# Mutating a minibinder against a DUF4251 domain-containing protein

The target was a DUF4251 domain-containing protein from Bacteroidales.

Target sequence: MKKIILALMLCMSYLTSFAQKDSTIFKGYLSNNEYEVYLQINFYQNDIKVPGQEIFGTIAGFLGDRKDSRKWLITNAAIEGKTAHLSIINDYGSEDLIADLTLESDGTYSLKQITGSNIKIARNRKWVKIPKKLTFMKK

Starting binder sequence: SLEEIAEAEDKVKRARRFLAVLRRLYRRQMEQIAKQGKPNPKRPQVSPEQIRETERRLAKLERELAELIREEAAQ

The two are predicted to dock like this:
């Protein structure tokens, strides 16, 4: 009797934890340790401000770099199930692209650059392209 | 100061470039809609309001730059 009740309570807790995650797929902080880049996003409210750059207002999100202050702006996002289609512009306004952000079955996120410019980051005073497909972990 | 003017000029330049890209994206999307009769569901859409908000921010930055220049010239 006591063991069955405990098992049912654990199952119910487990089920409620799964249900809560579906409502915020494209809201939060996503990180890639290999390139030391991150995504700060909210595709539901589009309320993200780029730190220190009020000229962009509020937008869907940005890709930032832990080693440099440059940002790639996610100006607009269109959610289609577990994929969001993104319009991305660098913070200087000189390059733009279309990318897809997909929540994969293993719980990781894949950012895939589809068409336009390549996303670049500054390393040792040089531009380094990030891969066309890069995996992020939600934190 | 001359530093404040340089910072304001950089903000204006970046805001102008950002607006130009939004306008280009909007024109491309309207051309695509005209050809296909509906928005492409695999492309995010730029709204006229997003462009107007950016125009308003740019106009404010341009006024701030002009005021800094007038203040510097009066010293």
């Amino acid at each position: 009797m006591k063991k069955i009740i405990l098992a049912l309570m654990l199952c119910m807790s487990y089920l409620t934890s799964f249900a809560q995650k579906d409502s915020t797929i494209f809201k939060g902080y996503l990180s890639n340790n290999e390139y030391e880049v991150y995504l700060q996003i909210n595709f539901y409210q589009n309320d993200i401000k780029v730190p220190g750059q009020e000229i962009f207002g509020t937008i869907a999100g940005f890709l930032g770099d832990r080693k440099d202050s440059r940002k790639w702006l996610i100006t607009n996002a269109a959610i289609e199930g577990k994929t969001a289609h993104l319009s991305i512009i660098n913070d200087y306004g000189s390059e733009d692209l279309i990318a897809d952000l997909t929540l994969e079955s293993d719980g990781t996120y894949s950012l895939k650059q589809i068409t336009g410019s390549n996303i670049k980051i500054a390393r040792n005073r040089k531009w380094v392209k990030i891969p066309k497909k890069l995996t992020f972990m939600k934190k | 100061s001359l530093e404040e003017i340089a910072e304001a000029e950089d903000k204006v330049k970046r805001a102008r470039r950002f607006l130009a890209v939004l306008r280009r994206l909007y024109r491309r999307q309207m051309e695509q809609i005209a050809k296909q009769g509906k928005p492409n569901p695999k492309r995010p859409q730029v709204s006229p309001e997003q462009i107007r908000e950016t125009e308003r921010r740019l106009a404010k930055l341009e006024r701030e730059l002009a005021e800094l220049i007038r203040e510097e010239a009066a010293q």

All structures and outcomes described here were computed predictions, and none was measured experimentally.

## Trial 1: P44L

The mutation P44L was predicted to diminish binding severely. In the starting design, Pro44 sat in the binder's loop and nestled against target residues Asn76, Ala77, His85, Leu86 and Ser87. The leucine variant could not be placed reliably on the target, so its contacts were unknown. Proline is compact and restricts the backbone, and leucine may have spoiled either the fit or the loop's shape. The starting design remained the parent sequence.

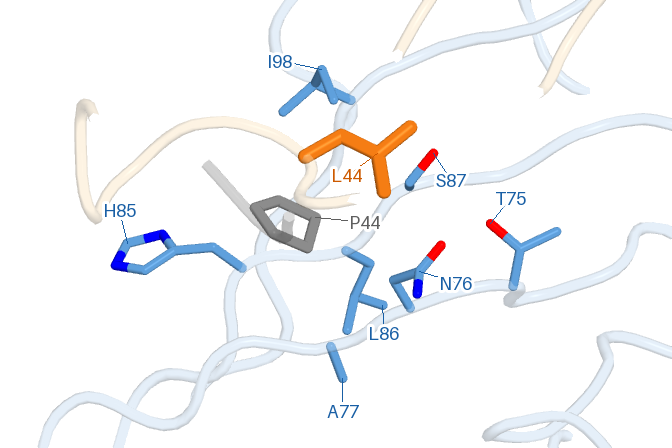
P44L is laid onto the earlier design's pose, with the old side chain in gray, the new one in orange and target residues including Asn76, His85 and Ser87 in blue. Here and below, any dashes link polar atoms that lie close in one sampled model; the text goes by what most predictions agree on, which may be fewer bonds.

## Trial 2: S47P

With S47P, predicted affinity rose. Ser47 in the binder's loop had made no consistent contact with the target, and Pro47 only grazed target Asn76. Binder Arg57 gained packing against target Ile55, while some contacts disappeared, including the backbone hydrogen bond from binder Gln45 to target Asn76. These shifts did not readily explain the gain, although proline may have stiffened the loop in a useful shape. S47P entered the parent sequence.

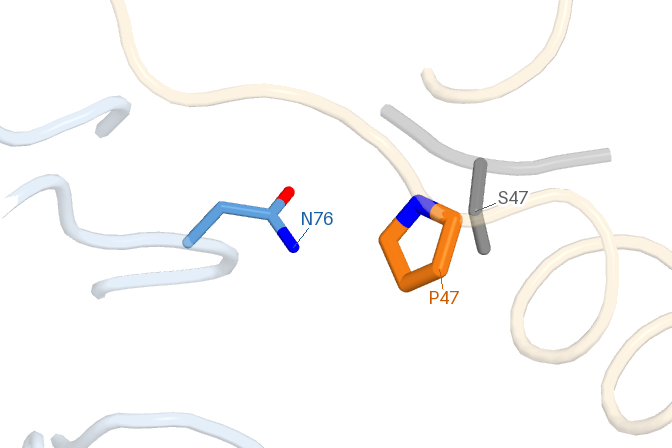
S47P is shown beside target Asn76.

## Trial 3: R17M+R57E

The pair R17M+R57E ranked worse than the parent sequence and was discarded. On the binder's first helix, Met17 preserved arginine's packing against target Tyr92 and also reached Gly93, although binder Arg14 lost contact with that tyrosine. On the second helix, Arg57 had leaned on target Ile55 and hydrogen-bonded to its backbone, whereas Glu57 scarcely reached it. Glutamate is shorter and cannot donate a hydrogen bond to a backbone carbonyl. Position 57 was therefore a plausible source of the loss, but neither mutation was tested alone.

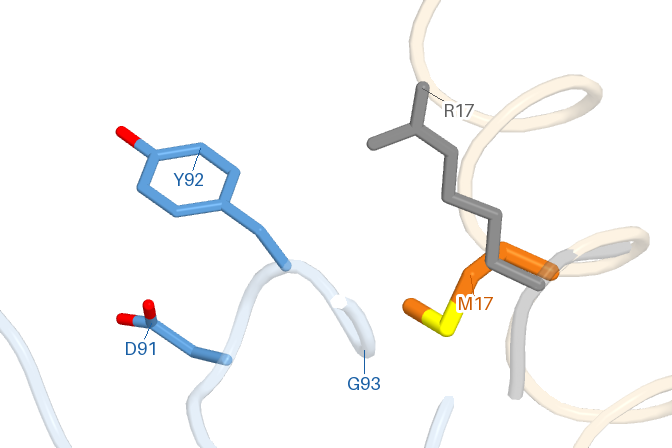
R17M is shown with target Asp91, Tyr92 and Gly93.

## Trial 4: K13W+K42H

K13W+K42H left predicted affinity essentially unchanged. Neither lysine nor tryptophan at position 13, in the binder's first helix, engaged the target steadily. In the loop, His42 kept lysine's contact with target His85 and added a hydrogen bond to target Glu80. Hydrogen bonds also appeared from binder Arg17 and Gln45 to target Tyr92 and Asn76, respectively. Surface hydrogen bonds compete with water, which may explain why they brought no clear benefit. Neither mutation was kept.

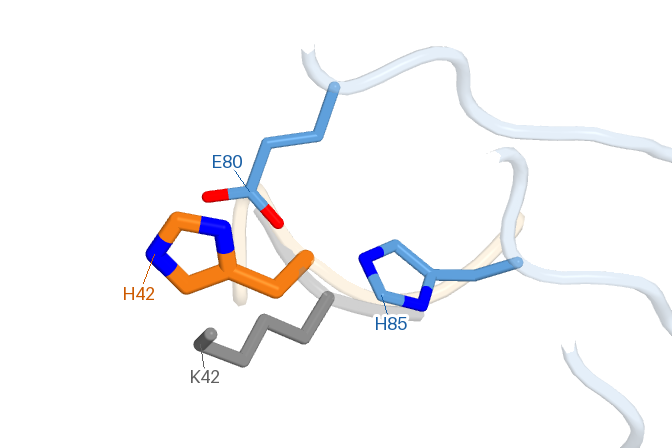
K42H is shown with target Glu80 and His85.

## Trial 5: P44Q+V46L

P44Q+V46L was predicted to be highly damaging and was rejected. In the binder's loop, Gln44 lay against target Asn76, Ala77 and Ala78 and hydrogen-bonded to the Ala77 backbone, but it gave up proline's contacts with His85, Leu86 and Ser87. Binder Leu46, like valine before it, only brushed target Asn76. Among other shifts, binder Gln50 lost its hydrogen bond to that asparagine. Taken with P44L, the result suggested that proline's fit across both target strands was hard to replace, although a cost from V46L could not be excluded.

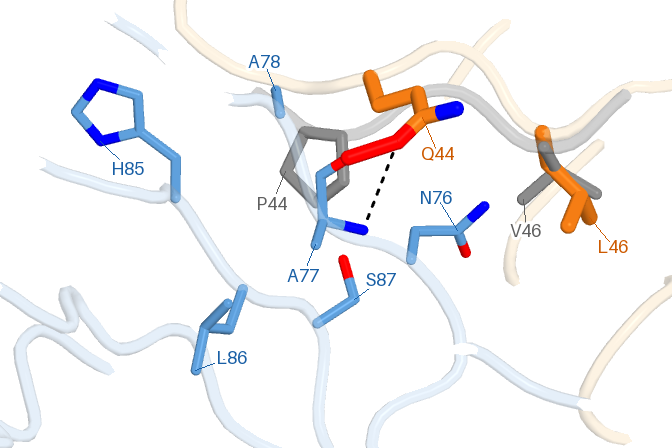
P44Q+V46L is shown with target Asn76 to Ala78 and His85 to Ser87.

## Trial 6: K13I

The mutation K13I was predicted to be tolerated, with no real gain. Isoleucine, like the lysine it replaced in the binder's first helix, found no lasting partner on the target. A hydrophobic side chain generally adds little to an interface unless it has a surface to cover. The parent sequence kept Lys13.

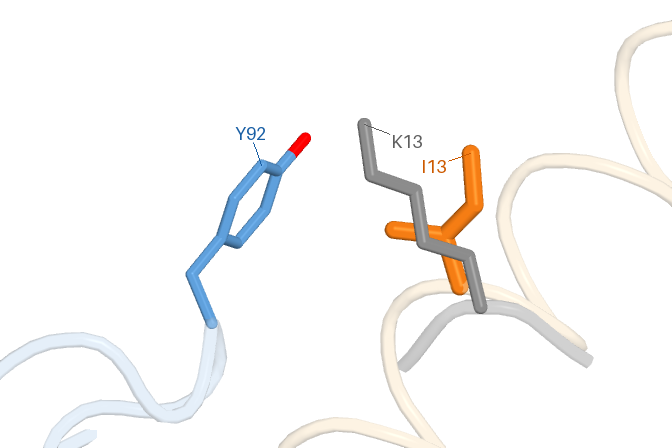
K13I is shown with target Tyr92.

## Trial 7: R24K

R24K ranked about level with the parent sequence. Arg24 on the binder's first helix had formed a salt bridge with target Asp96, and Lys24 preserved it. Binder Phe18 also regained a contact with target Leu73. Either positive side chain appeared able to serve the aspartate, so arginine's particular shape seemed unnecessary. The mutation was not adopted.

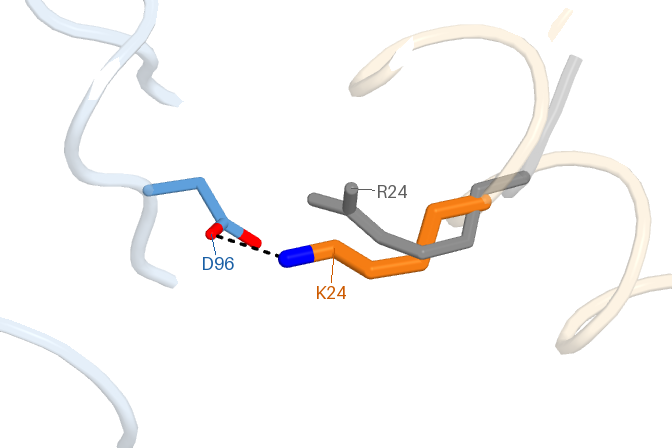
R24K is shown with target Asp96.

## Trial 8: K11W+R24N

Predicted affinity fell with K11W+R24N, both in the binder's first helix. Trp11 retained lysine's packing against target Ile55 and extended to Gln53, but binder Arg14 lost both its hydrogen bond to Gln53 and its contact with Ile55. The bulky indole may have displaced it. Meanwhile, the short, neutral Asn24 gave up the salt bridge to target Asp96. Either disturbance could have accounted for the decline, and the parent sequence stayed as it was.

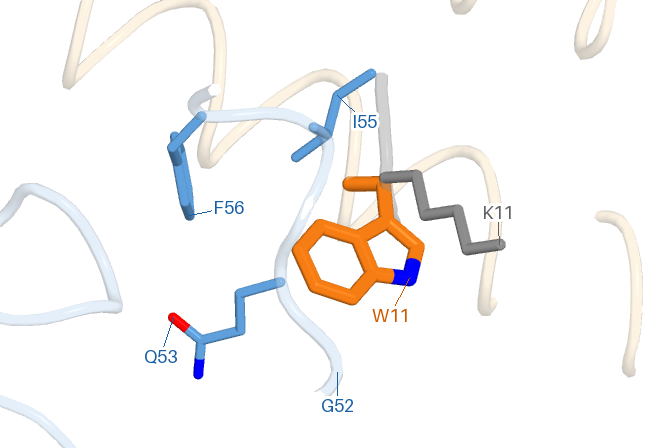
K11W is shown with target Gly52, Gln53, Ile55 and Phe56.

## Trial 9: R17G+L25F

R17G+L25F was predicted to boost binding. On the binder's first helix, Gly17 gave up arginine's packing against target Tyr92 and kept only a faint touch there and at Gly93. Leu25 had hardly reached target Ser87, but Phe25 rested against Ser87, Ile89 and Asp96. Binder Phe18 and Leu22 also gained contacts with target Leu73 and Thr75, respectively.

The larger aromatic ring probably filled space over the target's strands. That seemed a likelier source of the gain than glycine, which usually destabilizes helices, but the two effects were not separated. Both mutations joined the parent sequence.

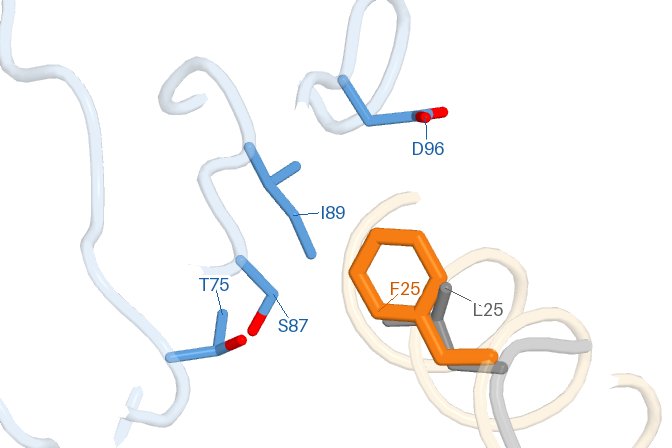
L25F is shown with target Thr75, Ser87, Ile89 and Asp96.

## Trial 10: K13I

In the new parent sequence, K13I again made little difference to predicted affinity. This time binder Ile13 did lie against target Tyr92, where lysine had made no steady contact, and binder Arg14 gained a contact with target Asp91. Extra packing on this target loop apparently offered little, and the mutation was set aside.

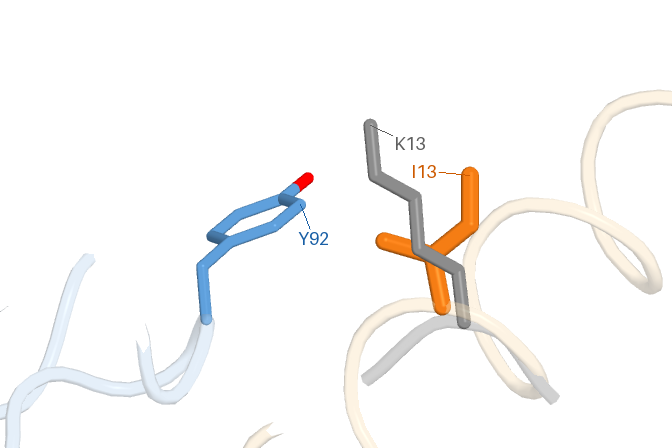
K13I is shown alongside target Tyr92.

## Trial 11: K42Y+L61I

K42Y+L61I was predicted to be roughly neutral. In the binder's loop, Tyr42 exchanged lysine's packing against target His85 for glancing contacts with Glu80, His85 and Ile98. On the second helix, Ile61 met target Ile55 as leucine had, and binder Ala15 also came to rest against it. Position 42 thus seemed permissive, having accepted histidine as well, while position 61 accommodated either branched hydrophobic residue. The pair was not carried forward.

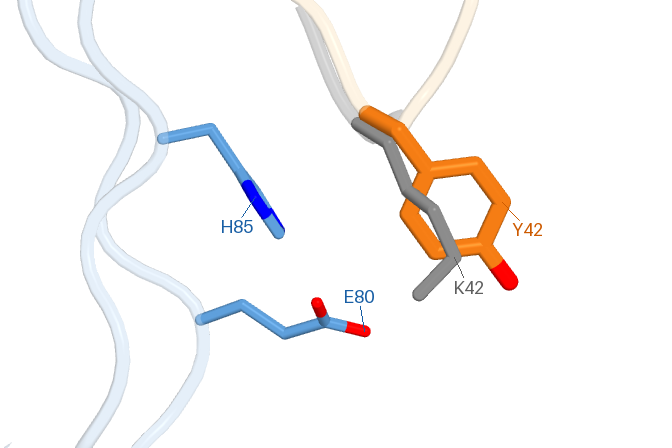
K42Y is shown with target Glu80 and His85.

## Trial 12: F25P+Q50F

With F25P+Q50F, predicted affinity fell sharply. Binder Pro25 lost phenylalanine's contacts with target Ser87, Ile89 and Asp96. Lacking a backbone amide hydrogen, it may also have distorted the first helix. On the second helix, Gln50 had hydrogen-bonded to target Asn76 and the backbone of Thr75. Phe50 could make neither bond and lay against target Ile59 instead. Each mutation removed a plausible anchor, so the loss could not be assigned to just one. Both were rejected.

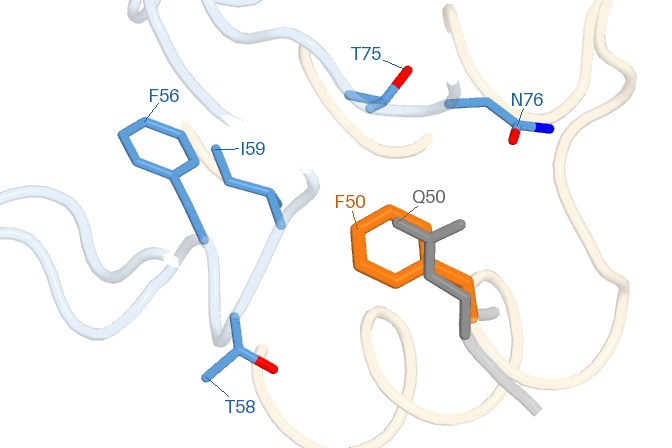
Q50F is shown with target residues including Ile59, Thr75 and Asn76.

## Trial 13: R57Y

R57Y was predicted to diminish binding. On the binder's second helix, Arg57 had touched target Gly57 and hydrogen-bonded to the backbone of target Ile55. Tyr57 instead packed against target Glu54 and Ile55 without that bond, and binder Leu22 lost contact with target Thr75. Together with the earlier glutamate variant, this suggested that a long, flexible, positive side chain suited the site near acidic Glu54. The parent sequence retained arginine.

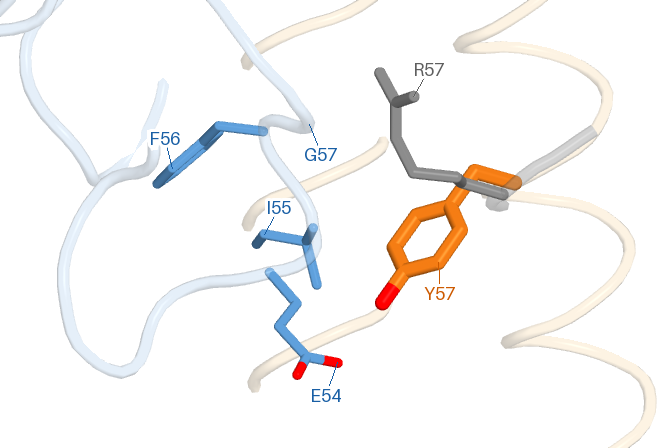
R57Y is shown with target Glu54, Ile55, Phe56 and Gly57.

## Trial 14: G17S+R43A

G17S+R43A ranked about the same as the parent sequence. On the binder's first helix, Ser17 made firmer contact with target Gly93 than glycine had. In the loop, Ala43 lost arginine's packing against target Ile98 and only skimmed Ala78, while binder Lys42 picked up target Glu80. The long side chain at position 43 appeared dispensable, unless the small gains masked its loss. Neither mutation was retained.

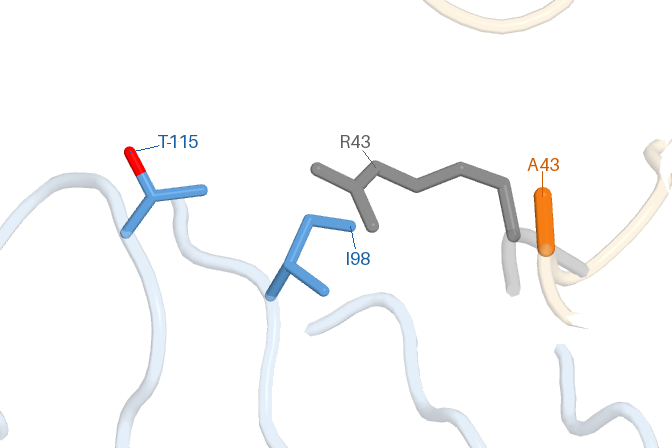
R43A is shown with target Ile98 and Thr115.

## Trial 15: F18L+V46T

The pair F18L+V46T was predicted to be tolerated but offered no advantage and was not kept. On the binder's first helix, Leu18 held phenylalanine's contacts with target Phe56 and Ile89 but no longer reached Leu73 or Thr75. A smaller hydrophobic residue apparently sufficed, although a new salt bridge between binder Arg28 and target Asp96 may have compensated. In the loop, Thr46 touched target Asn76 as lightly as valine had. Binder Arg57 lost its hydrogen bond to the target backbone, suggesting that this bond alone did not explain the preference for arginine.

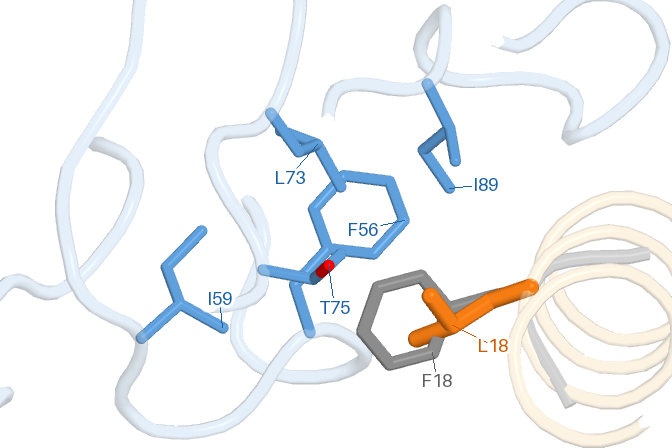
F18L is shown with target residues including Phe56, Leu73, Thr75 and Ile89.

## Trial 16: A15L+R28E

A15L+R28E was predicted to be advantageous. On the binder's first helix, Ala15 had only just reached target Ile55, whereas Leu15 settled against both Ile55 and Phe56. Binder Leu22 gained contact with target Ile89, and Arg57 again lost its hydrogen bond. Binder position 28 had no stable target partner as either arginine or glutamate. Better coverage of the hydrophobic patch was the simplest explanation, although an indirect effect of the charge reversal remained possible. Both mutations were adopted.

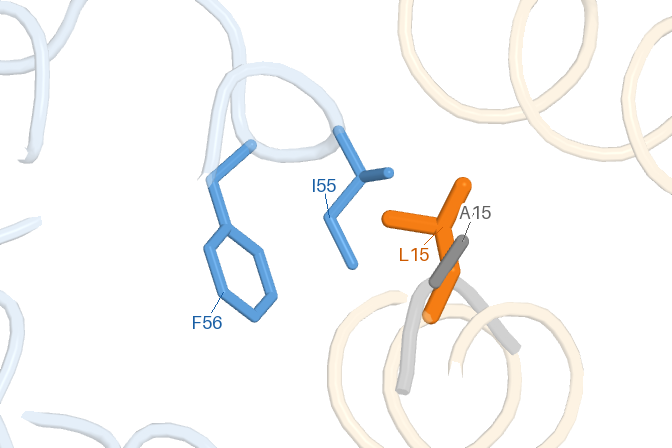
A15L is shown with target Ile55 and Phe56.

## The final design and what the predictions favored

The best design combined A15L+R17G+L25F+R28E+S47P. It ranked far better than the starting design, and its interface was modelled with confidence.

Final binder sequence: SLEEIAEAEDKVKRLRGFLAVLRRFYREQMEQIAKQGKPNPKRPQVPPEQIRETERRLAKLERELAELIREEAAQ

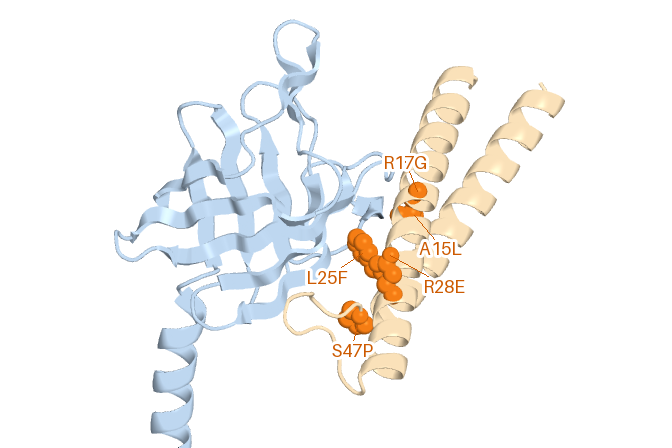
The final complex is shown with the target in pale blue, the binder in pale orange and side chains that differ from the start as orange spheres.

The predictions favored a hydrophobic face on the binder's first helix. Leu15 covered target Ile55 and Phe56, with binder Lys11, Arg14 and second-helix Leu61 also gathered around Ile55. Binder Phe18, Val21, Leu22 and Phe25 converged on target Ile89. Larger hydrophobic residues at positions 15 and 25 accompanied gains, each alongside a second mutation, while leucine at 18 and isoleucine at 61 were tolerated.

Around this face, the favored designs kept polar partners: binder Arg14 for target Gln53, a positive residue at 24 for target Asp96, and Gln50 for target Thr75 and Asn76. Arginine was preferred at binder position 57, even though its hydrogen bond did not persist. In the loop, the predictions favored Pro44 against the target's strands and Pro47, perhaps for rigidity. Binder positions 13, 42 and 43 appeared more forgiving.

The clearest changes to avoid were the tested replacements of binder Pro44 and Arg57. Paired mutations also argued against proline at 25, an aromatic residue at 50, tryptophan at 11 and a short neutral residue at 24, although their individual costs remained unresolved.